Mutating a minibinder against an Aspergillus cyanovirin-N domain protein

The target is a cyanovirin-N domain-containing protein from Aspergillus, and the sequence used may be just one domain of it.

Target sequence: MTNVANPWASTYKPSSRSLISQNVYREHPKKKYSKSIRMSLRGFHTSSDTIVLKDKHILSSRCKRPDGTWSFSEIDLNNCLGNNNGKFVWGGDSFADSASQVHLALEGGEGKPMLHAQLNDRHGSVQSASVNLGECIQNEAGGLEYMHC

The binder is a helical miniprotein of 93 residues.

Starting sequence: QSEEDQQKAYNLVLALKNASLEDIPDIVSEILDLIESEEIAEKVVKDSFERLSEEGRQMFHALVEQKKVQGEGERKELFGIMLEFVEEEEANQ

Predicted complex (target, then binder):
């Protein structure tokens, strides 16, 4: 049985340019840090991939278990994020009911999972708001969990 | 960069059509590890989007973005450009 011909072959050889990157990750030995420093460095994103926002408010990710296997997990951000007068608030609820232009982006050198939205304030205006989801969402043994922060 | 690596990448792109969502991250990650040029990156995006569901396309986007963020040097630049191709293809929905 013949394989499907590779339609890319005629264009593969235009350049001798090659990309060399061998450092896909470096993990430091653990050190004792203050509680505030450790909370800023923890978060589901440091042990997860495939971070997707669905339907404005469902955070989905493939999370690494302690044994090195992967588990897909979802968490409804409407159960842990609210809108306080145009600003995200942890511990609130239902932020998406008054949000528009909701999107997720990985930002900064650490790939912080930033949630962005336009949030209605109490006067009917919209405010640009953002929050680092890694602040209070952790990967607990392969599952996304809100940790009261 | 070899013709064998390019053929392997293409075969993996073909496999996306019938892959379960559970398998897509590993298949895509393997494809991304084989890409060495902007020209191949663009072809991979177009051919992958023809074969992926909307949910699979979201995963593809997330994996390219993650490679960009985790990368350094020319690899980071390549995946940054690849992410632009992804966003273009999404706009053609």
């Amino acid at each position: 049985m013949t394989n499907v011909a590779n339609p890319w072959a005629s264009t593969y050889k235009p350049s001798s340019r090659s990309l060399i990157s061998q450092n896909v990750y470096r993990e430091h030995p653990k050190k004792k840090y203050s509680k505030s420093i450790r909370m800023s460095l923890r978060g589901f994103h440091t042990s997860s991939d495939t971070i997707v926002l669905k339907d404005k408010h469902i955070l989905s990710s493939r999370c690494k278990r302690p044994d090195g296997t992967w588990s897909f997990s979802e968490i409804d951000l409407n159960n842990c994020l609210g809108n306080n007068n145009g600003k995200f608030v942890w511990g609130g609820d239902s932020f998406a009911d008054s949000a528009s232009q909701v999107h997720l982006a990985l930002e900064g050198g650490e790939g912080k999972p930033m949630l962005h939205a336009q949030l209605n304030d109490r006067h009917g205006s919209v405010q640009s708001a953002s929050v680092n989801l890694g602040e209070c969402i952790q990967n607990e043994a392969g599952g996304l969990e809100y940790m009261h922060c | 960069q070899s013709e064998e690596d390019q053929q392997k990448a293409y075969n993996l792109v073909l496999a996306l059509k019938n892959a379960s969502l559970e398998d897509i991250p590993d298949i895509v990650s393997e494809i991304l590890d084989l890409i060495e040029s902007e020209e191949i990156a663009e072809k991979v995006v177009k051919d992958s989007f023809e074969r992926l569901s909307e949910e699979g396309r979201q995963m593809f986007h997330a994996l390219v973005e993650q490679k960009k963020v985790q990368g350094e040097g020319e690899r980071k630049e390549l995946f940054g450009i690849m992410l632009e191709f992804v966003e273009e293809e999404e706009a053609n929905q």

The site on the target includes a loop running through Val4, Trp8 and Tyr12, along with a patch of strands and loops bearing Thr50, Lys54, Arg62, Phe72 and Leu106. All structures and binding effects here come from computation, not experiment. Each trial makes one mutation in the current lead, the best binder so far, and is judged against it.

What does lysine in place of Glu42 do to the starting design? The mutant is predicted to bind more tightly and becomes the current lead. Neither side chain at this helix 3 position makes steady contact with the target, although the binder's Pro25 now rests against the target's Thr50. Any benefit of reversing the charge is probably indirect.

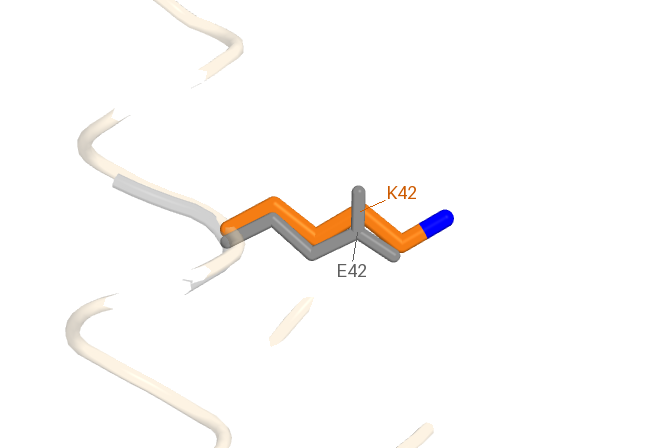
Lysine in place of Glu42, with the old side chain gray and the new one orange; target residues, blue in these close-ups, are too distant to appear here. Here and below, any dashes link polar atoms that lie close in one sampled model; the description keeps to bonds found in a majority of the models.

How does the binder fare with glutamate in place of its neighbor, Lys43? It is predicted to bind more weakly, so lysine stays. Both residues lie against the target's Trp8, but only lysine hydrogen bonds to the target's Thr11. That bond is one possible factor; another is the negative charge introduced a helical turn from the binder's own Glu39 and Asp47.

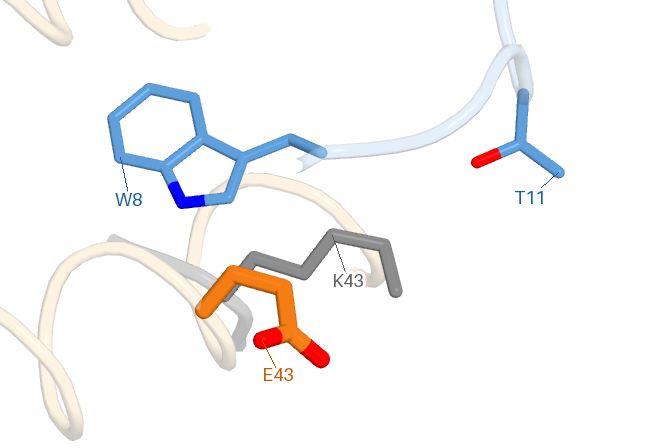
Glutamate in place of Lys43, with the target's Trp8 and Thr11.

What happens with methionine in place of Glu55, in helix 4? Predicted binding weakens, and the mutation is dropped. Glutamate forms a salt bridge with the target's Lys54, whereas uncharged methionine can only lean against it. New contacts elsewhere, from the binder's Gln66 to the target's Ser48 backbone and from its Val69 to the target's Gly111, apparently do not make up for the lost charge pair.

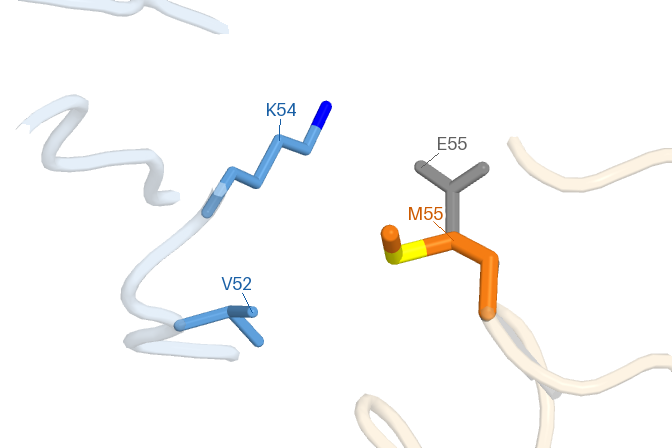
Methionine in place of Glu55, with the target's Val52 and Lys54.

What is the effect of lysine in place of Glu36, in a binder loop? This variant is predicted to bind more weakly and is set aside. Glutamate only grazes the target's Tyr12, Ser18 and Ile20, and lysine only grazes its Leu19. Such faint contacts explain little, though a positive charge may be unwelcome near the target's Arg17.

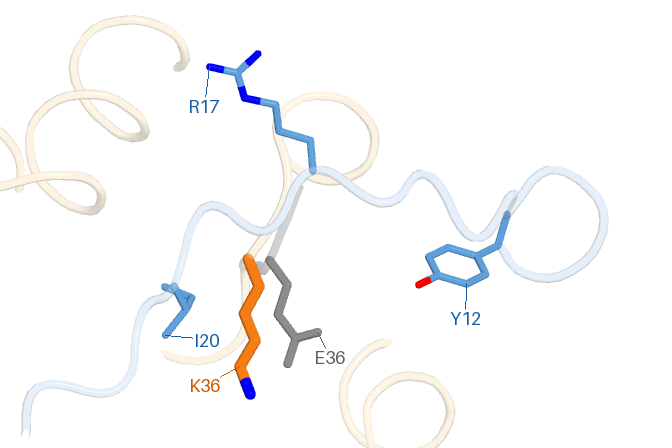
Lysine in place of Glu36, with the target's Tyr12, Arg17 and Ile20.

How does valine in place of Ala15 compare? The prediction is for weaker binding, so alanine remains. Neither residue touches the target consistently, but the binder's Gln6 loses its contact with the target's Tyr12. Valine is bulkier and less suited to helices than alanine, and it may disturb how helix 1 sits.

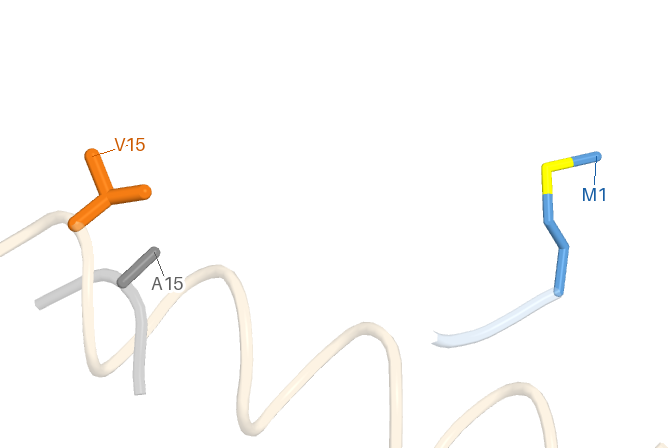
Valine in place of Ala15, with the target's Met1.

What follows from arginine in place of Val13, also in helix 1? The design is predicted to bind more weakly, and valine is kept. Valine nestles against the target's Trp8, while arginine finds no stable partner. The binder shifts, and its Gln6, Gln7 and Tyr10 lose contacts with the target's Tyr12, Val4 and Asn6, respectively. A long, charged side chain seems a poor substitute for a compact hydrophobic one beside the tryptophan ring.

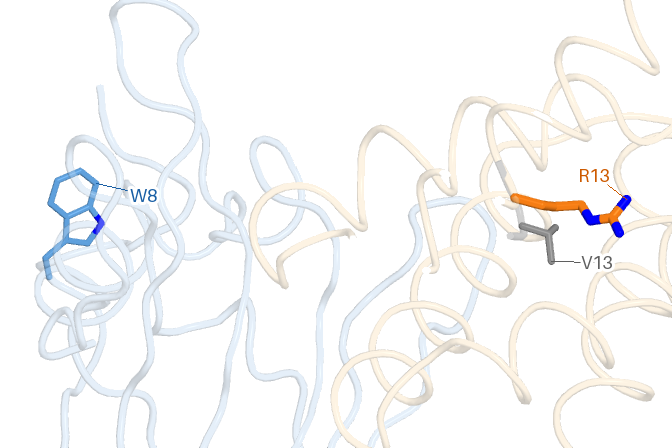
Arginine in place of Val13, with the target's Trp8.

Does aspartate in place of Glu65, in helix 4, make a difference? It does: predicted binding is weaker, and glutamate stays. Both touch the target's Leu106, but only glutamate hydrogen bonds to that residue's backbone. Aspartate has the same charge and is one carbon shorter, so reach is the likely issue.

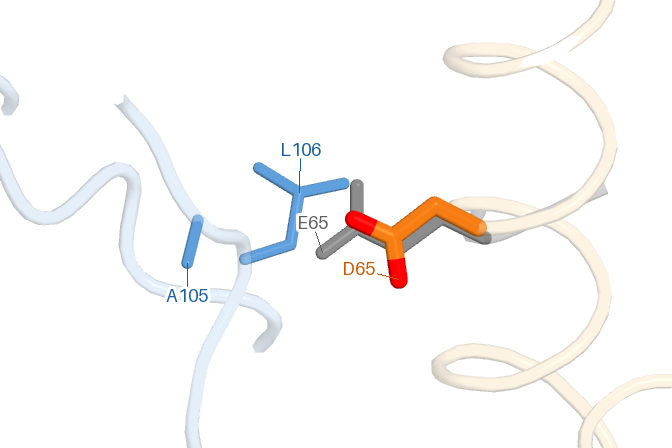
Aspartate in place of Glu65, with the target's Ala105 and Leu106.

What comes of histidine in place of Tyr10, in helix 1? The mutant is predicted to bind more weakly and is not kept. Tyrosine spreads across the target's Val4, Asn6, Pro7 and Trp8, whereas histidine holds on to none of them. The binder moves, and its Gln6, Gln7 and Leu14 also lose contacts. The more polar ring may be a poor match for this largely nonpolar stretch.

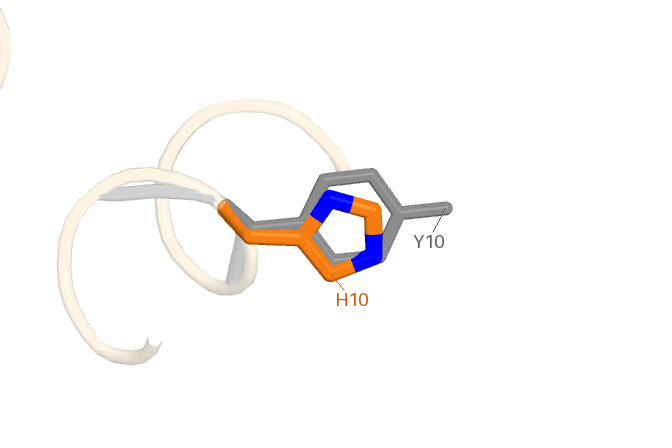
Histidine in place of Tyr10, with the old binder laid onto the new pose and no target residue near enough to draw.

How does alanine in place of Glu3 turn out? It is predicted to bind more tightly, and this design, carrying Ala3 and Lys42, becomes the current lead. Neither residue has a lasting contact with the target, so the interface offers no explanation. Alanine might steady the start of helix 1, or shedding a negative charge might help.

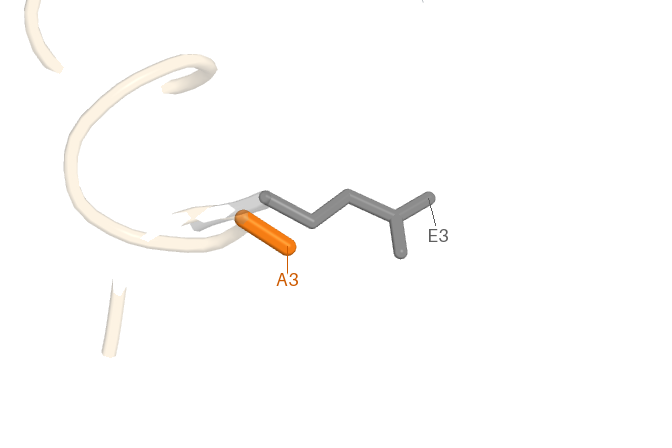
Alanine in place of Glu3, with no target residue near enough to draw.

What does glutamate in place of Leu14 do? Predicted binding is about the same, so the current lead stands. Leucine's contact with the target's Val4 disappears, the binder shifts, and its Tyr10 parts from the target's Asn6. These contacts appear to be dispensable.

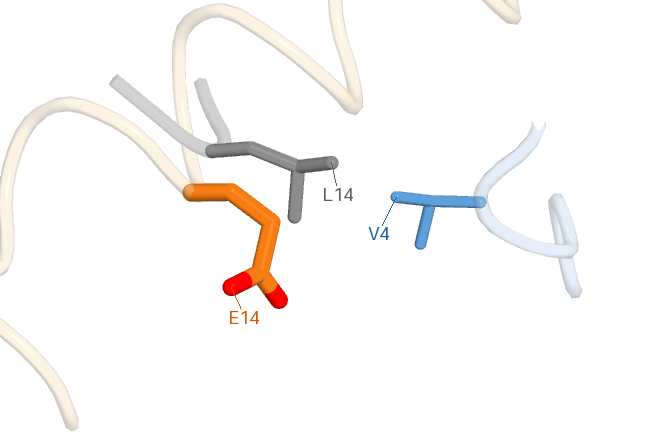
Glutamate in place of Leu14, with the target's Val4.

And glutamate in place of Gln6, earlier in helix 1? The prediction hardly changes, and glutamine is retained. In the current lead, Gln6 lies against the target's Trp8. Glutamate does too, and adds a hydrogen bond to the backbone of the target's Ala9. The cost of stripping water from a charged group may offset that bond.

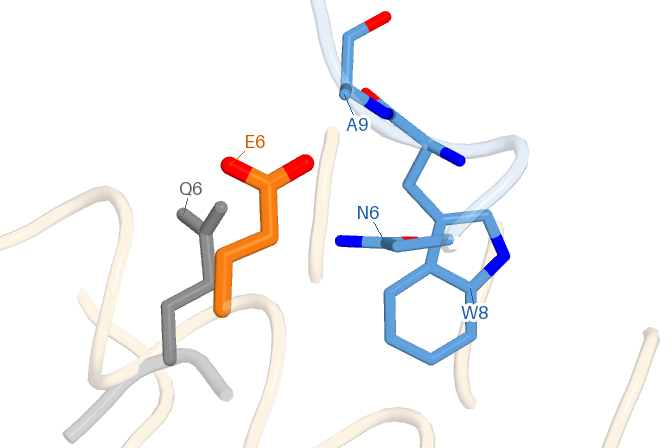
Glutamate in place of Gln6, with the target's Asn6, Trp8 and Ala9.

What happens with isoleucine in place of Tyr10? The variant is predicted to bind about as well as the current lead, which stays. Like histidine, isoleucine makes no steady contact and the binder shifts, this time separating its Gln7 and Leu14 from the target's Val4 and its Val13 from the target's Trp8. The contacts do not explain why the two replacements fare differently. Hydrophobic character may matter, but they were also tested in different leads.

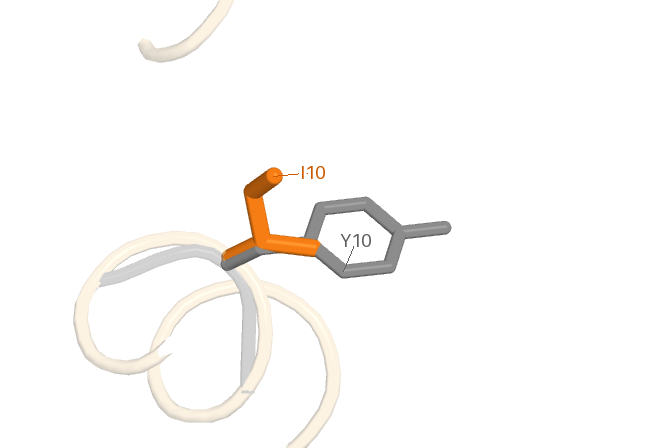
Isoleucine in place of Tyr10, with the old binder laid onto the new pose and no target residue near enough to draw.

How does asparagine in place of Lys43 fare? Predicted binding is essentially level, and the mutation is not adopted. In this lead, lysine touches the target's Trp8 without bonding to Thr11. Asparagine keeps the Trp8 contact, and the binder's Glu39 now meets the target's Thr11. A positive charge at position 43 does not seem to be required.

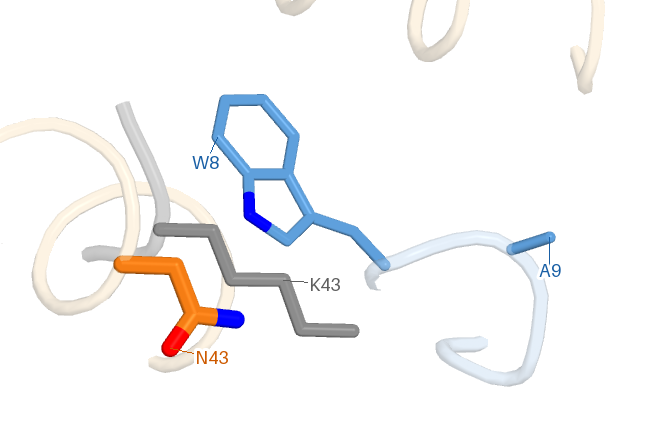
Asparagine in place of Lys43, with the target's Trp8 and Ala9.

What is the result of lysine in place of Met59, in helix 4? The design is predicted to bind far more weakly, and methionine stays. Methionine fits against the target's Thr50 and Phe72, while lysine makes no lasting contact and the binder adopts a different pose. The two are similar in length, which suggests that this patch needs a nonpolar side chain and cannot accommodate a charged tip.

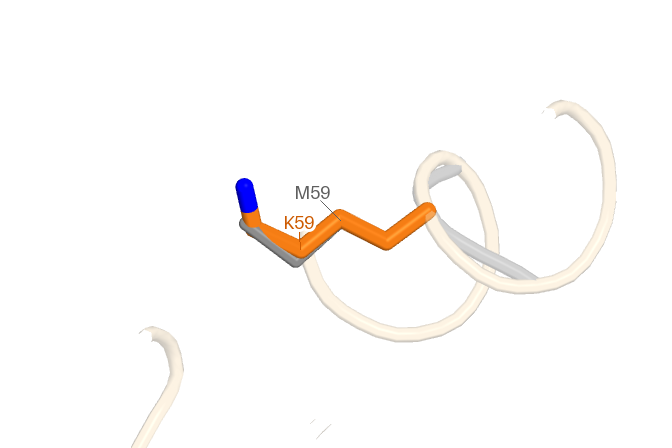
Lysine in place of Met59, with the old binder laid onto the new pose and no target residue near enough to draw.

What about glycine in place of Ala9, in helix 1? Little change in binding is predicted, so alanine remains. Alanine merely brushes the target's Trp8, and glycine loses even that. The binder shifts, its Gln7 and Leu14 leaving the target's Val4 and its Tyr10 leaving Trp8. Once again, helix 1 can give up contacts without a clear predicted cost.

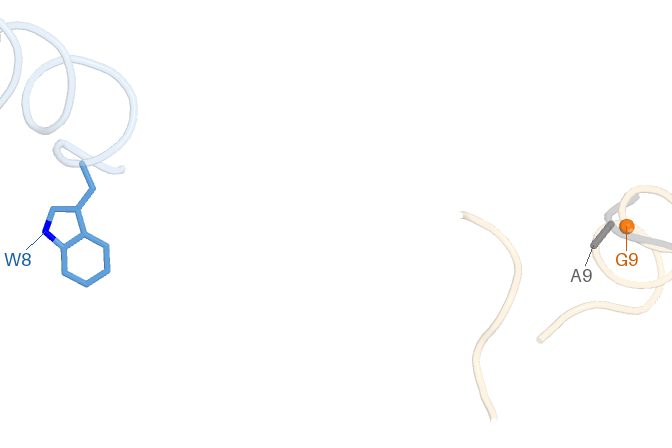
Glycine in place of Ala9, with the target's Trp8.

How does leucine in place of Lys43 compare? The two are predicted to bind similarly, and the current lead is unchanged. Leucine lies against the target's Trp8 as lysine does, so a more hydrophobic side chain here seems to add nothing.

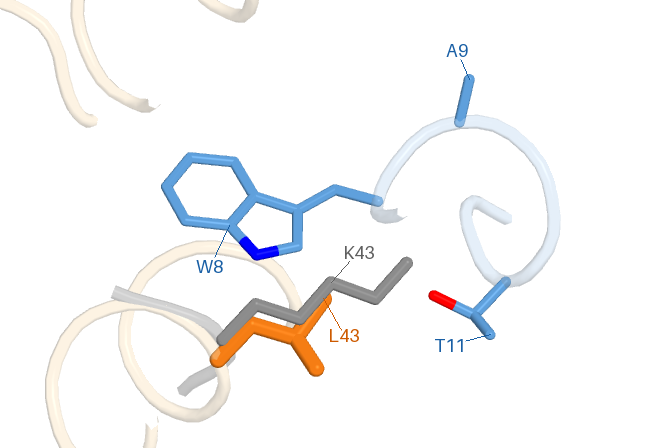
Leucine in place of Lys43, with the target's Trp8, Ala9 and Thr11.

What does leucine in place of Glu36 bring? Predicted binding stays much the same, and glutamate is kept. Its glancing contacts with the target's Arg17, Ser18 and Ile20 vanish, while the backbone of the binder's Gln6 gains a hydrogen bond to the target's Asn6. Since removing the negative charge is tolerated, lysine's earlier penalty more plausibly came from adding a positive one.

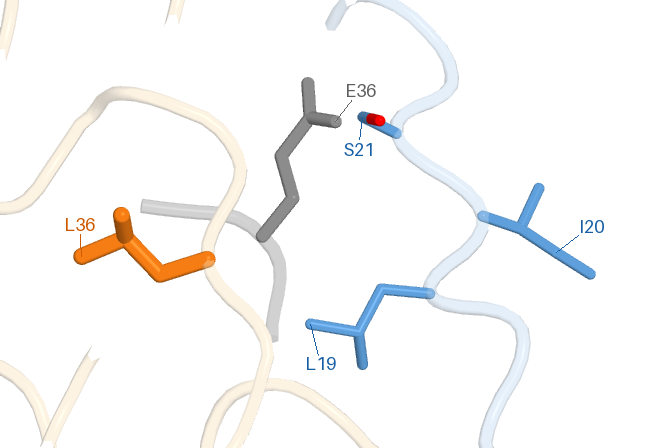
Leucine in place of Glu36, with the target's Leu19, Ile20 and Ser21.

What happens with arginine in place of Lys43? No clear change in binding is predicted, and lysine stays. Arginine also rests against the target's Trp8. Every residue tried here keeps that contact and only glutamate does worse, which points to its negative charge as the problem, though it was tested in an earlier lead.

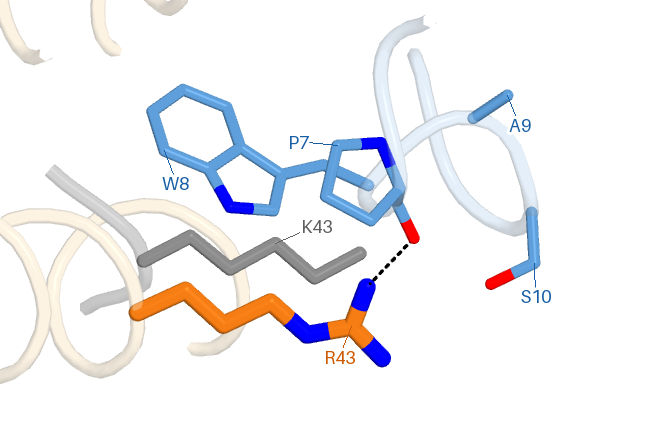
Arginine in place of Lys43, with the target's Pro7, Trp8, Ala9 and Ser10.

The best design overall carries alanine in place of Glu3 and lysine in place of Glu42, neither in steady contact with the target. It is predicted to bind more tightly than the starting design, with a confidently modelled interface.

Final sequence: QSAEDQQKAYNLVLALKNASLEDIPDIVSEILDLIESEEIAKKVVKDSFERLSEEGRQMFHALVEQKKVQGEGERKELFGIMLEFVEEEEANQ

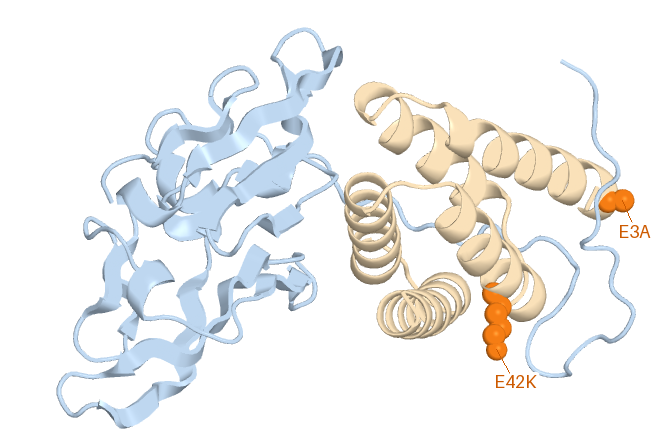
The final complex, with the target pale blue, the binder pale orange and the side chains that differ from the start as orange spheres.

Against this target, the predictions favor a nonpolar side chain at binder position 59, where methionine meets the target's Thr50 and Phe72, and a compact hydrophobic one at 13, against the target's Trp8. They favor glutamate at 55 to pair with the target's Lys54, and at 65 to reach the backbone of its Leu106. Tyrosine at 10 covers the target's Val4 to Trp8 stretch, although isoleucine does about as well. The modelled interface also includes the binder's Ile40, Val44 and Asp47 around the target's Trp8, and a salt bridge from its Asp26 to the target's Arg62, none of them tested by mutation.

Binder positions 6, 9 and 14 tolerate the changes tried, and 43 accepts neutral or positive residues. The predictions argue against a positive charge at 59 above all, and also at 13 and 36, as well as against glutamate at 43, histidine at 10, valine at 15, losing the charge at 55 and shortening the side chain at 65. Away from the direct contacts, they favor alanine at 3 and lysine at 42.